Mutations in a minibinder designed against Legionella CheW

The target is the chemotaxis protein CheW from Legionella, and the binder is a 69-residue miniprotein. Nothing here has been measured: every structure and every effect on binding is a prediction.

Target sequence: MTEPSKLKILLCRLSHVDVCIELQYVIKAFLIPLFKIIPNSPPYLAGLINWGGHSIPLVDWAFCMGSTREEPYSPDTPVLLCTDGKQFAGVIVDKILGLIEVEKTQLQLNDAFREEKAPFAAAVTIDANISLLIDIHQLLKIQLTESKIPALNNR

Starting design: NNPIPLAEYAQVLIFYLQLEQKLEKKDPKALKEVKKLFKEFAKAFKKGDKKRAEEIVKELEKIEKKANQ

Predicted structure:
């Protein structure tokens, strides 16, 4: 089986860190819509949004990063509809920086990514800046499976 | 719940990767020390040992300053 030699990644900023996400895990990007607040939900769960007639959790990745949200959400707040093939989530990021294509050989694999189970799988250097590649499976697993709110399936 | 935020871990990881690249093939002794220090930082992060983590960052910064001379 032959994998493509190139990879499309979406560049984002999250908690003052440059991160990137493989485009294959991003269904679409949009501005934060009206969402239903869930009483007594954890801070990382902003609420529920309606996508295709289904309720999808809206997750604030700043809380995944151990930050607190200093400013309220605005109409310009970006959201990524992400999936790991099993779960769907709208993921709030601080900023979408762009979409680029890189060679898979540009992915910097390092033993440091094994020293702690953080949701970073590799690094990519773009114009002398390092961006951390998100392991979307790990990130979604941590946020959604540790929630007391039942997972929502997209049917 | 970790006294060291994951955002701080990410920033130190980026700093470490930059320093490793700078030292590779130029200062193998310093490179070994930097790799050891990052492993200790990762352990301090897991334990939530903020004081030890801060000490390690200061040591990494010293090595980086010396490498720039």
């Amino acid at each position: 089986m032959t994998e493509p030699s190139k990879l499309k990644i979406l560049l984002c900023r999250l908690s003052h860190v440059d991160v990137c996400i493989e485009l294959q895990y991003v269904i679409k990007a949009f501005l934060i819509p009206l969402f239903k607040i869930i009483p007594n939900s954890p801070p990382y769960l902003a609420g529920l949004i309606n996508w295709g007639g289904h309720s999808i959790p809206l997750v604030d990745w700043a809380f995944c990063m151990g930050s607190t949200r200093e400013e309220p959400y605005s109409p310009d707040t970006p959201v990524l509809l992400c999936t790991d093939g099993k779960q769907f989530a709208g993921v709030i990021v601080d900023k979408i920086l762009g979409l680029i294509e890189v060679e898979k050989t540009q992915l910097q694999l390092n033993d440091a990514f094994r020293e702690e189970k953080a949701p970073f799988a590799a690094a990519v250097t773009i114009d002398a800046n390092i961006s951390l590649l998100i392991d979307i499976h790990q990130l979604l697993k941590i946020q959604l499976t540790e929630s007391k709110i039942p997972a929502l399936n997209n049917r | 719940n970790n006294p060291i935020p994951l955002a701080e871990y990410a920033q130190v990881l980026i700093f470490y990767l930059q320093l490793e690249q700078k030292l590779e093939k130029k200062d193998p002794k310093a490179l070994k020390e930097v790799k050891k220090l990052f492993k200790e930082f990762a352990k301090a992060f897991k334990k939530g040992d903020k004081k030890r983590a801060e000490e390690i960052v200061k040591e990494l910064e010293k090595i980086e300053k010396k490498a720039n001379q």

The starting design lays its first helix across a largely hydrophobic surface. At one end, binder Pro5 rests against target Gly66, while binder Leu6 and Ala7 form backbone hydrogen bonds with target Met65. Along the helix, binder Tyr9, Ala10, Leu13, Ile14, Leu17 and Gln18 together cover target Val17, Phe113, Ala118, Phe120, Ile130 and Leu132. At the far end, binder Glu20 and Gln21 hydrogen-bond to target Asn110 and Gln108, respectively. The second helix contributes Phe38, which lies against target Ala112.

Each trial applies one or more mutations to the binder that is best so far, called the running best.

Trial 1. The mutation p.Ala10Tyr puts a large aromatic ring in place of a methyl group that sits against target Val17 and Phe120. The predicted effect is unfavorable for binding. The variant has no reliably modelled position on the target, so its contacts cannot be described. Probably the helix lies too close to the surface here to admit a ring.

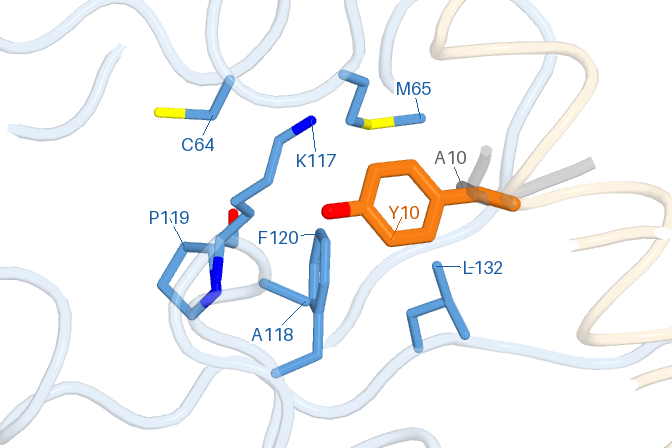
Close-up of p.Ala10Tyr near target Val17, Met65 and Phe120, with the old side chain in gray, the new one in orange and target residues in blue. In every panel, a dashed line is a polar contact in that particular model; the description keeps to bonds found in a majority of the models.

Trial 2. This trial combines p.Pro5Phe, p.Ala7His and p.Lys46Glu. Pro5 touches target Gly66, Ala7 adjoins target Met65, and Lys46 has no lasting contact. If tested, the variant should come out behind the running best. Its placement is uncertain. Rings may crowd the start of the helix, but their effect cannot be separated from the charge reversal.

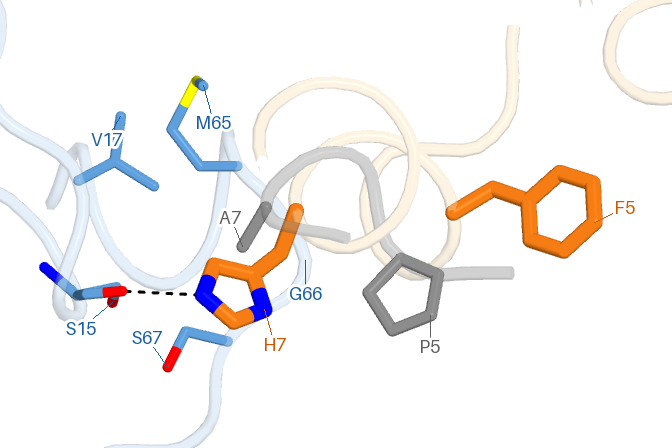
The mutations p.Ala7His and p.Pro5Phe, with target Ser15, Met65, Gly66 and Ser67.

Trial 3. The mutation p.Phe45Met changes a second-helix residue that makes no steady contact with the target. With it, binding is expected to go down. No dependable binding arrangement emerges, and the contacts offer no explanation. One possibility is that the ring helps support the binder's own fold.

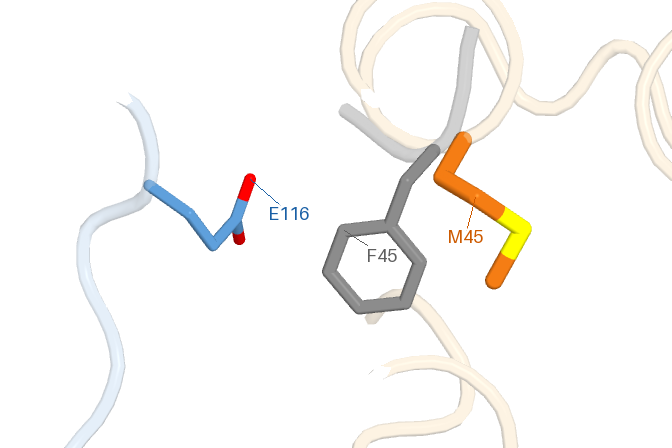
The mutation p.Phe45Met, with target Glu116.

Trial 4. The mutation p.Ala7Tyr enlarges a residue that touches target Met65 and hydrogen-bonds to its backbone. It renders the modelled binder less sticky toward the target, and the docking becomes uncertain. A broad, rigid ring may be hard to accommodate where the two backbones meet.

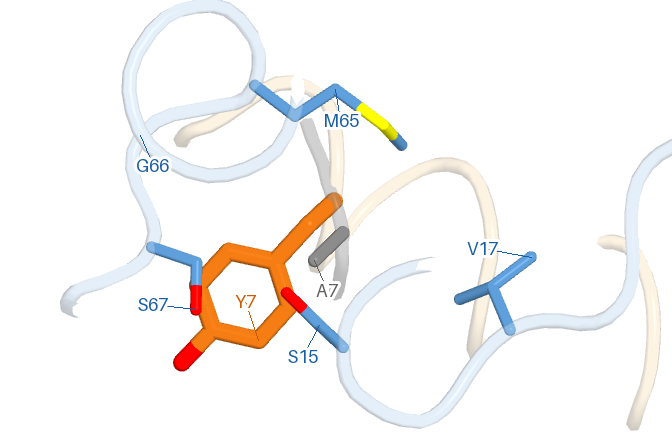
The mutation p.Ala7Tyr, with target Ser15, Val17, Met65 and Gly66.

Trial 5. Here p.Leu17Asn accompanies p.Lys39Arg and p.Lys46Arg. Leu17 lies against target Phe113 and Ile130, while neither lysine holds a steady contact. Relative to the running best, the variant is predicted to be a poorer binder, and it cannot be placed with confidence. A polar amide on a hydrophobic patch is a plausible cause, although the arginines may contribute.

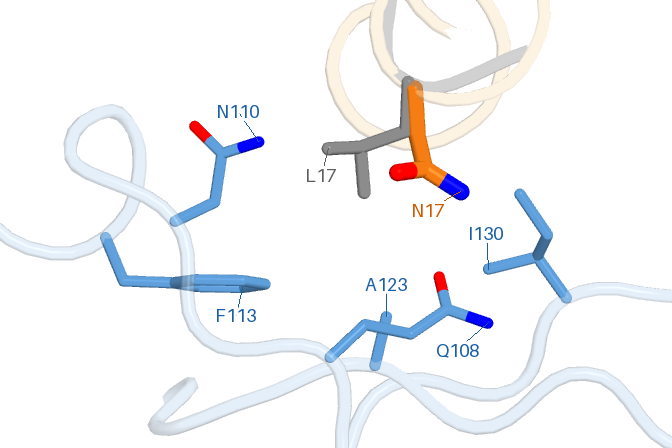
The mutation p.Leu17Asn laid onto the earlier design's pose, with target Asn110, Phe113 and Ile130.

Trial 6. The mutation p.Leu6Phe alters a residue that hydrogen-bonds to the backbone of target Met65 and nestles among Met65, Ala118, Pro119 and Phe120. The computed effect on binding is unfavorable, and no clear docking remains. Phenylalanine is also hydrophobic, so the likely difficulty is fitting its larger, flat side chain into the space leucine occupies.

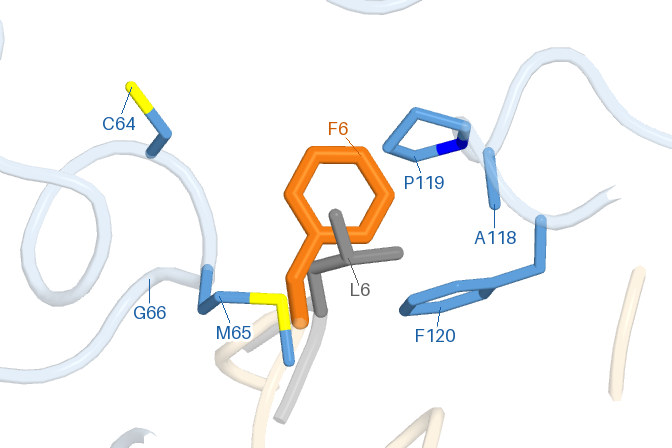
The mutation p.Leu6Phe, with target Met65, Ala118, Pro119 and Phe120.

Trial 7. The mutation p.Leu17Tyr offers an aromatic side chain to target Phe113 and Ile130, the partners of Leu17. In a test, it should fall behind the running best. The complex is too uncertain to show new contacts, but the ring probably exceeds the available room.

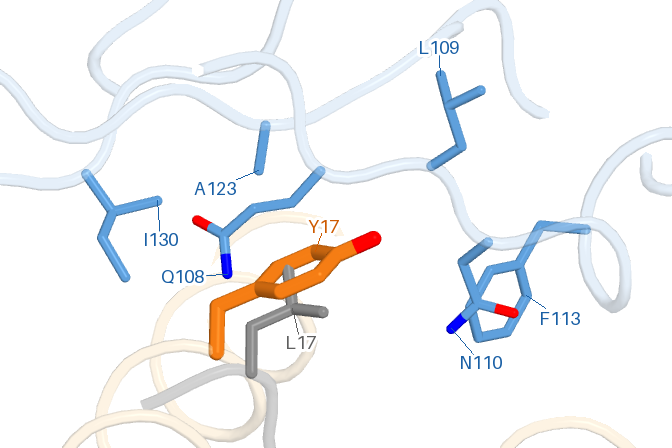
The mutation p.Leu17Tyr, with target Gln108, Asn110, Phe113 and Ile130.

Trial 8. The mutation p.Ala42His lengthens a second-helix residue that only grazes target Glu115. When it is applied, predicted binding goes up. His42 rests against target Glu115 and Ala118 and hydrogen-bonds to the backbone of Glu116, while binder Lys46 gains a salt bridge with Glu116. Elsewhere, binder Tyr9 trades target Ala118 for Pro119, and binder Gln21 loses its hydrogen bond to target Gln108. Histidine apparently supplies the reach and polarity needed to engage this acidic loop. The mutation is carried forward.

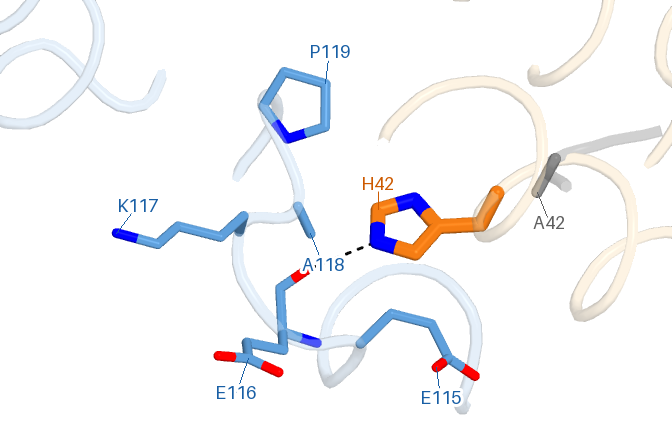
The mutation p.Ala42His, with target Glu115, Glu116 and Ala118.

Trial 9. The mutation p.Gln11Tyr changes a residue that lightly brushes target His16 and Val17. It leaves the binder less sticky in the prediction than the running best, which now contains His42. Tyr11 finds no lasting partner, so the ring seems to add hydrophobic surface without burying it against the target.

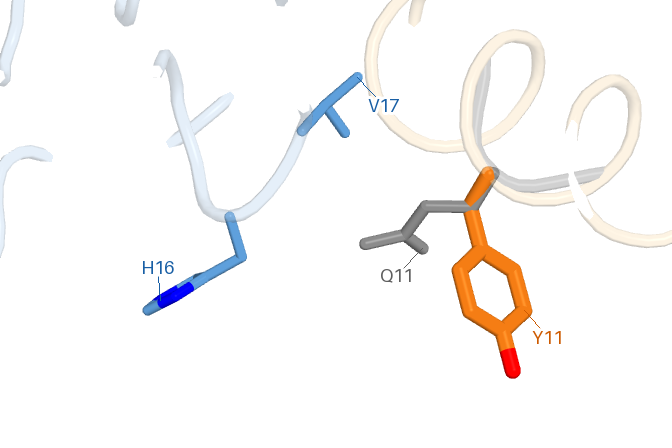
The mutation p.Gln11Tyr, with target His16 and Val17.

Trial 10. The mutation p.Ile14Leu moves the branch point of a side chain that rests on target Ile130 and Leu132. Relative to the running best, it gives a poorer predicted binder. Leu14 touches the same residues, so the contacts do not explain the loss. Isoleucine may simply match the surface more closely.

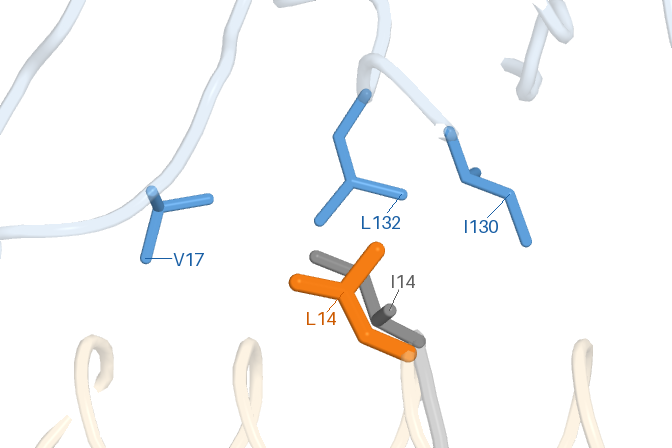
The mutation p.Ile14Leu, with target Val17, Ile130 and Leu132.

Trial 11. The mutation p.Ala10Val modestly enlarges the residue facing target Val17 and Phe120. The predicted effect is strongly unfavorable for binding, and the binder's position becomes unreliable. Together with the tyrosine result, this suggests that there is room for little more than a methyl group. Valine is also less suited to a helix than alanine.

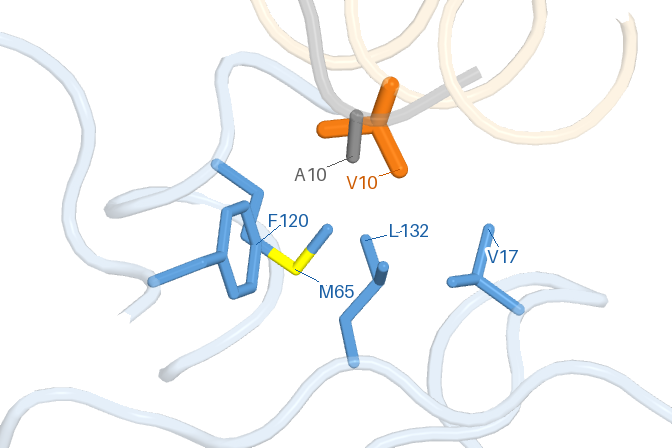
The mutation p.Ala10Val, with target Val17, Met65, Phe120 and Leu132.

Trial 12. The mutation p.Gln11Val puts a short hydrophobic side chain where glutamine skims target His16 and Val17. If tested, it should trail the running best. Val11 keeps only a faint contact with target Val17. As with tyrosine, hydrophobicity seems to buy nothing at this edge, where a polar, helix-friendly residue may be more suitable.

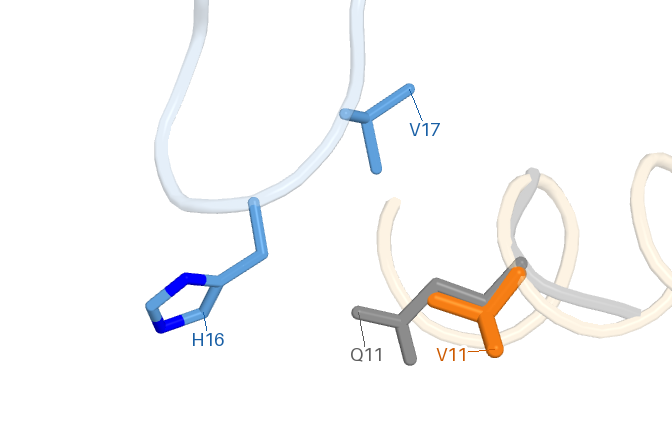
The mutation p.Gln11Val, with target His16 and Val17.

Trial 13. The mutation p.Leu17Phe presents a ring without a hydroxyl to target Phe113 and Ile130, where leucine sits. Binding is expected to drop sharply, and no convincing complex is obtained. Since tyrosine also loses here, the ring's bulk or shape is a likelier problem than the hydroxyl.

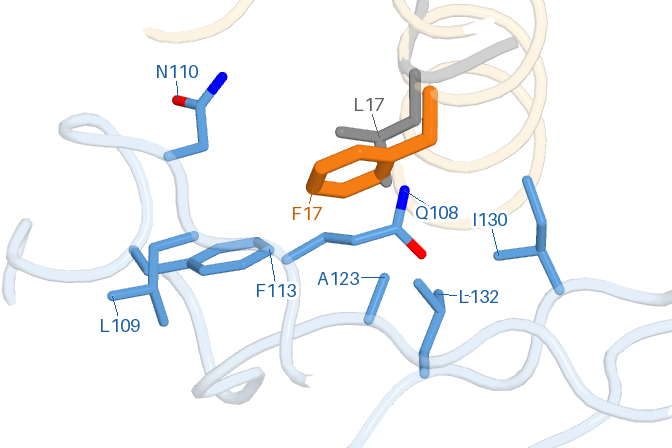
The mutation p.Leu17Phe, with target Phe113, Ala123, Ile130 and Leu132.

Trial 14. The mutation p.Ala7Lys introduces a long, positively charged side chain where alanine touches target Met65 and bonds to its backbone. It renders the modelled binder much stickier toward the target. Lys7 preserves both interactions and also reaches target Ser15. No salt bridge appears, so the gain may come from a slender, flexible chain that follows the surface while leaving its charge in water. This mutation joins His42 in the running best.

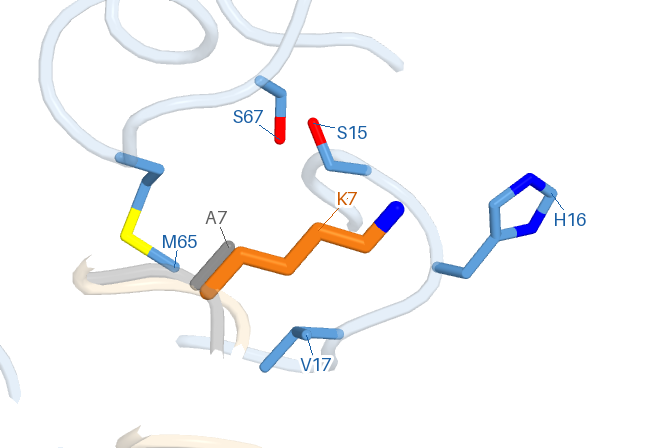
The mutation p.Ala7Lys, with target Ser15, His16, Val17 and Met65.

Trial 15. The mutation p.Lys7Tyr replaces the lysine lying against target Ser15 and Met65. Relative to the running best, the result is predicted to be a far poorer binder. Tyr7 keeps its contact and backbone bond with Met65 and meets target Gly66 and Ser67, but loses Ser15. New contacts thus need not help, and the position appears to favor a flexible chain over a ring.

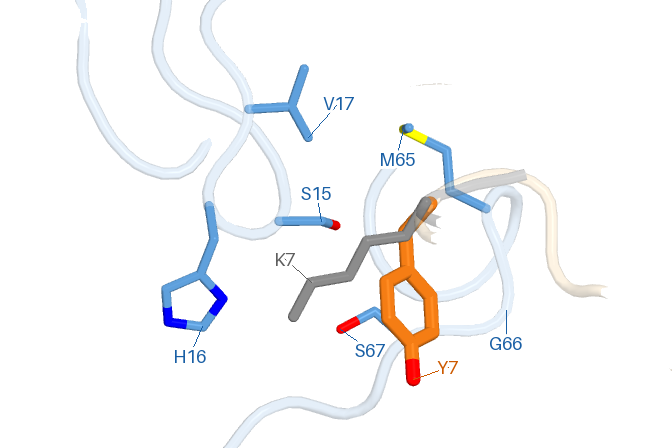
The mutation p.Lys7Tyr, with target Ser15, Met65, Gly66 and Ser67.

Trial 16. This trial combines p.Leu6Glu, p.Lys7Ala and p.Ala10Phe. Leu6 now touches target Met65, Pro119 and Phe120, Lys7 touches Ser15 and Met65, and Ala10 faces Val17 and Phe120. The computed effect is highly unfavorable for binding, with no trustworthy placement. Burying a charge, removing the lysine and crowding position 10 could all contribute, in unknown proportions.

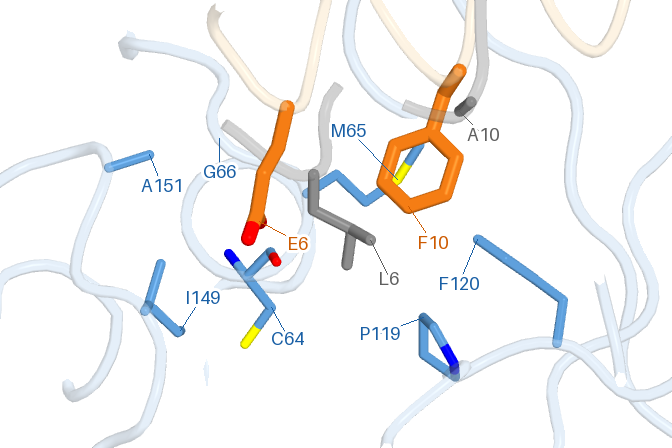
The mutations p.Leu6Glu and p.Ala10Phe, with target Met65, Pro119 and Phe120.

Trial 17. The mutations are p.Tyr9Ile, p.Ile14Phe and p.His42Asp. Tyr9 lies against target Pro119 and Phe120, Ile14 against Ile130 and Leu132, and His42 against the loop containing Glu115 and Glu116. If tested, the variant should finish far behind the running best. Its docking is unresolved. Aspartate may repel the glutamates, and the other changes may disturb hydrophobic packing, but no single cause is isolated.

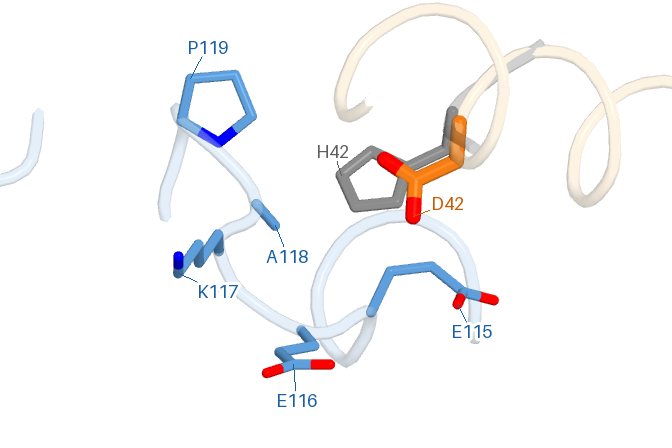
The mutation p.His42Asp laid onto the earlier design's pose, with target Glu115, Glu116 and Ala118.

Trial 18. The mutation p.Phe38Tyr adds a hydroxyl to the ring resting on target Ala112. With it, predicted binding falls steeply. Tyr38 still touches Ala112, but binder Lys39 loses a contact it has by now formed with target Glu115. The hydroxyl may nudge the second helix, although these contacts scarcely account for so large a loss.

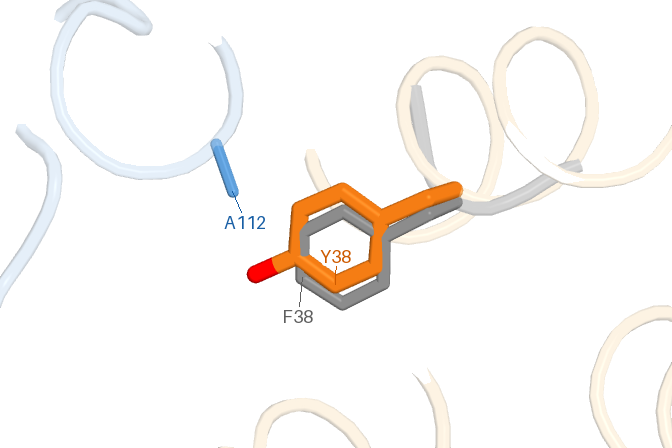
The mutation p.Phe38Tyr, with target Ala112.

Trial 19. This trial combines p.Pro5Thr, p.Gln18Lys and p.Phe45Tyr. The old residues make only glancing contacts: Pro5 with target Met65 and Gly66, Gln18 with Ile130, and Phe45 with Pro119. Together, the mutations make the binder stickier in the prediction. Thr5 settles against Gly66 and Lys18 against Ile130, while Tyr45 still only grazes Pro119. Closer packing at the interface margins may explain the gain, but none of the mutations can be credited individually. All are kept.

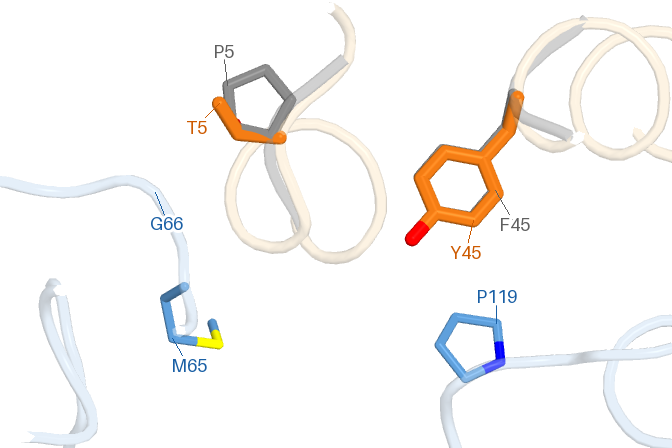
The mutations p.Pro5Thr and p.Phe45Tyr, with target Met65, Gly66 and Pro119.

The best design overall is the product of trial 19, carrying p.Pro5Thr, p.Ala7Lys, p.Gln18Lys, p.Ala42His and p.Phe45Tyr. It is predicted to bind far better than the starting design, and its interface is modelled with confidence.

Final design: NNPITLKEYAQVLIFYLKLEQKLEKKDPKALKEVKKLFKEFHKAYKKGDKKRAEEIVKELEKIEKKANQ

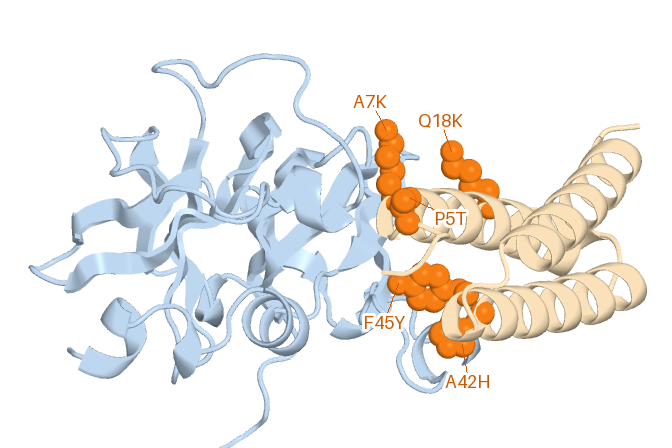
The whole final complex, with the target in pale blue, the binder in pale orange and the side chains that differ from the start as orange spheres.

For this target, the predictions favor a closely fitted hydrophobic face on the first helix. Binder Leu6 sits among target Met65, Pro119 and Phe120, with binder Tyr9 alongside, and position 10 needs a side chain as small as alanine. Binder Leu13, Ile14 and Leu17 cover the patch formed by target Phe113, Ile130 and Leu132, although Leu13 is never varied. Binder positions 6 and 7 hold backbone hydrogen bonds to target Met65, and binder Glu20 bonds to target Asn110.

Around this core, the predictions favor side chains that reach a little farther: a flexible lysine at position 7 for target Ser15, and histidine at 42 for the acidic loop, where binder Lys46 pairs with target Glu116. Phenylalanine suits position 38 and glutamine suits 11. Thr5, Lys18 and Tyr45 are supported only as a group.

The changes predicted to weaken binding, and so best avoided, are rings at positions 6, 7, 10 and 17, even modest growth at 10, leucine at 14, tyrosine or valine at 11, a hydroxyl at 38 and methionine at 45. Polar residues in the hydrophobic core and acidic residues facing the target's glutamates also look unpromising, though that evidence comes only from combined mutations.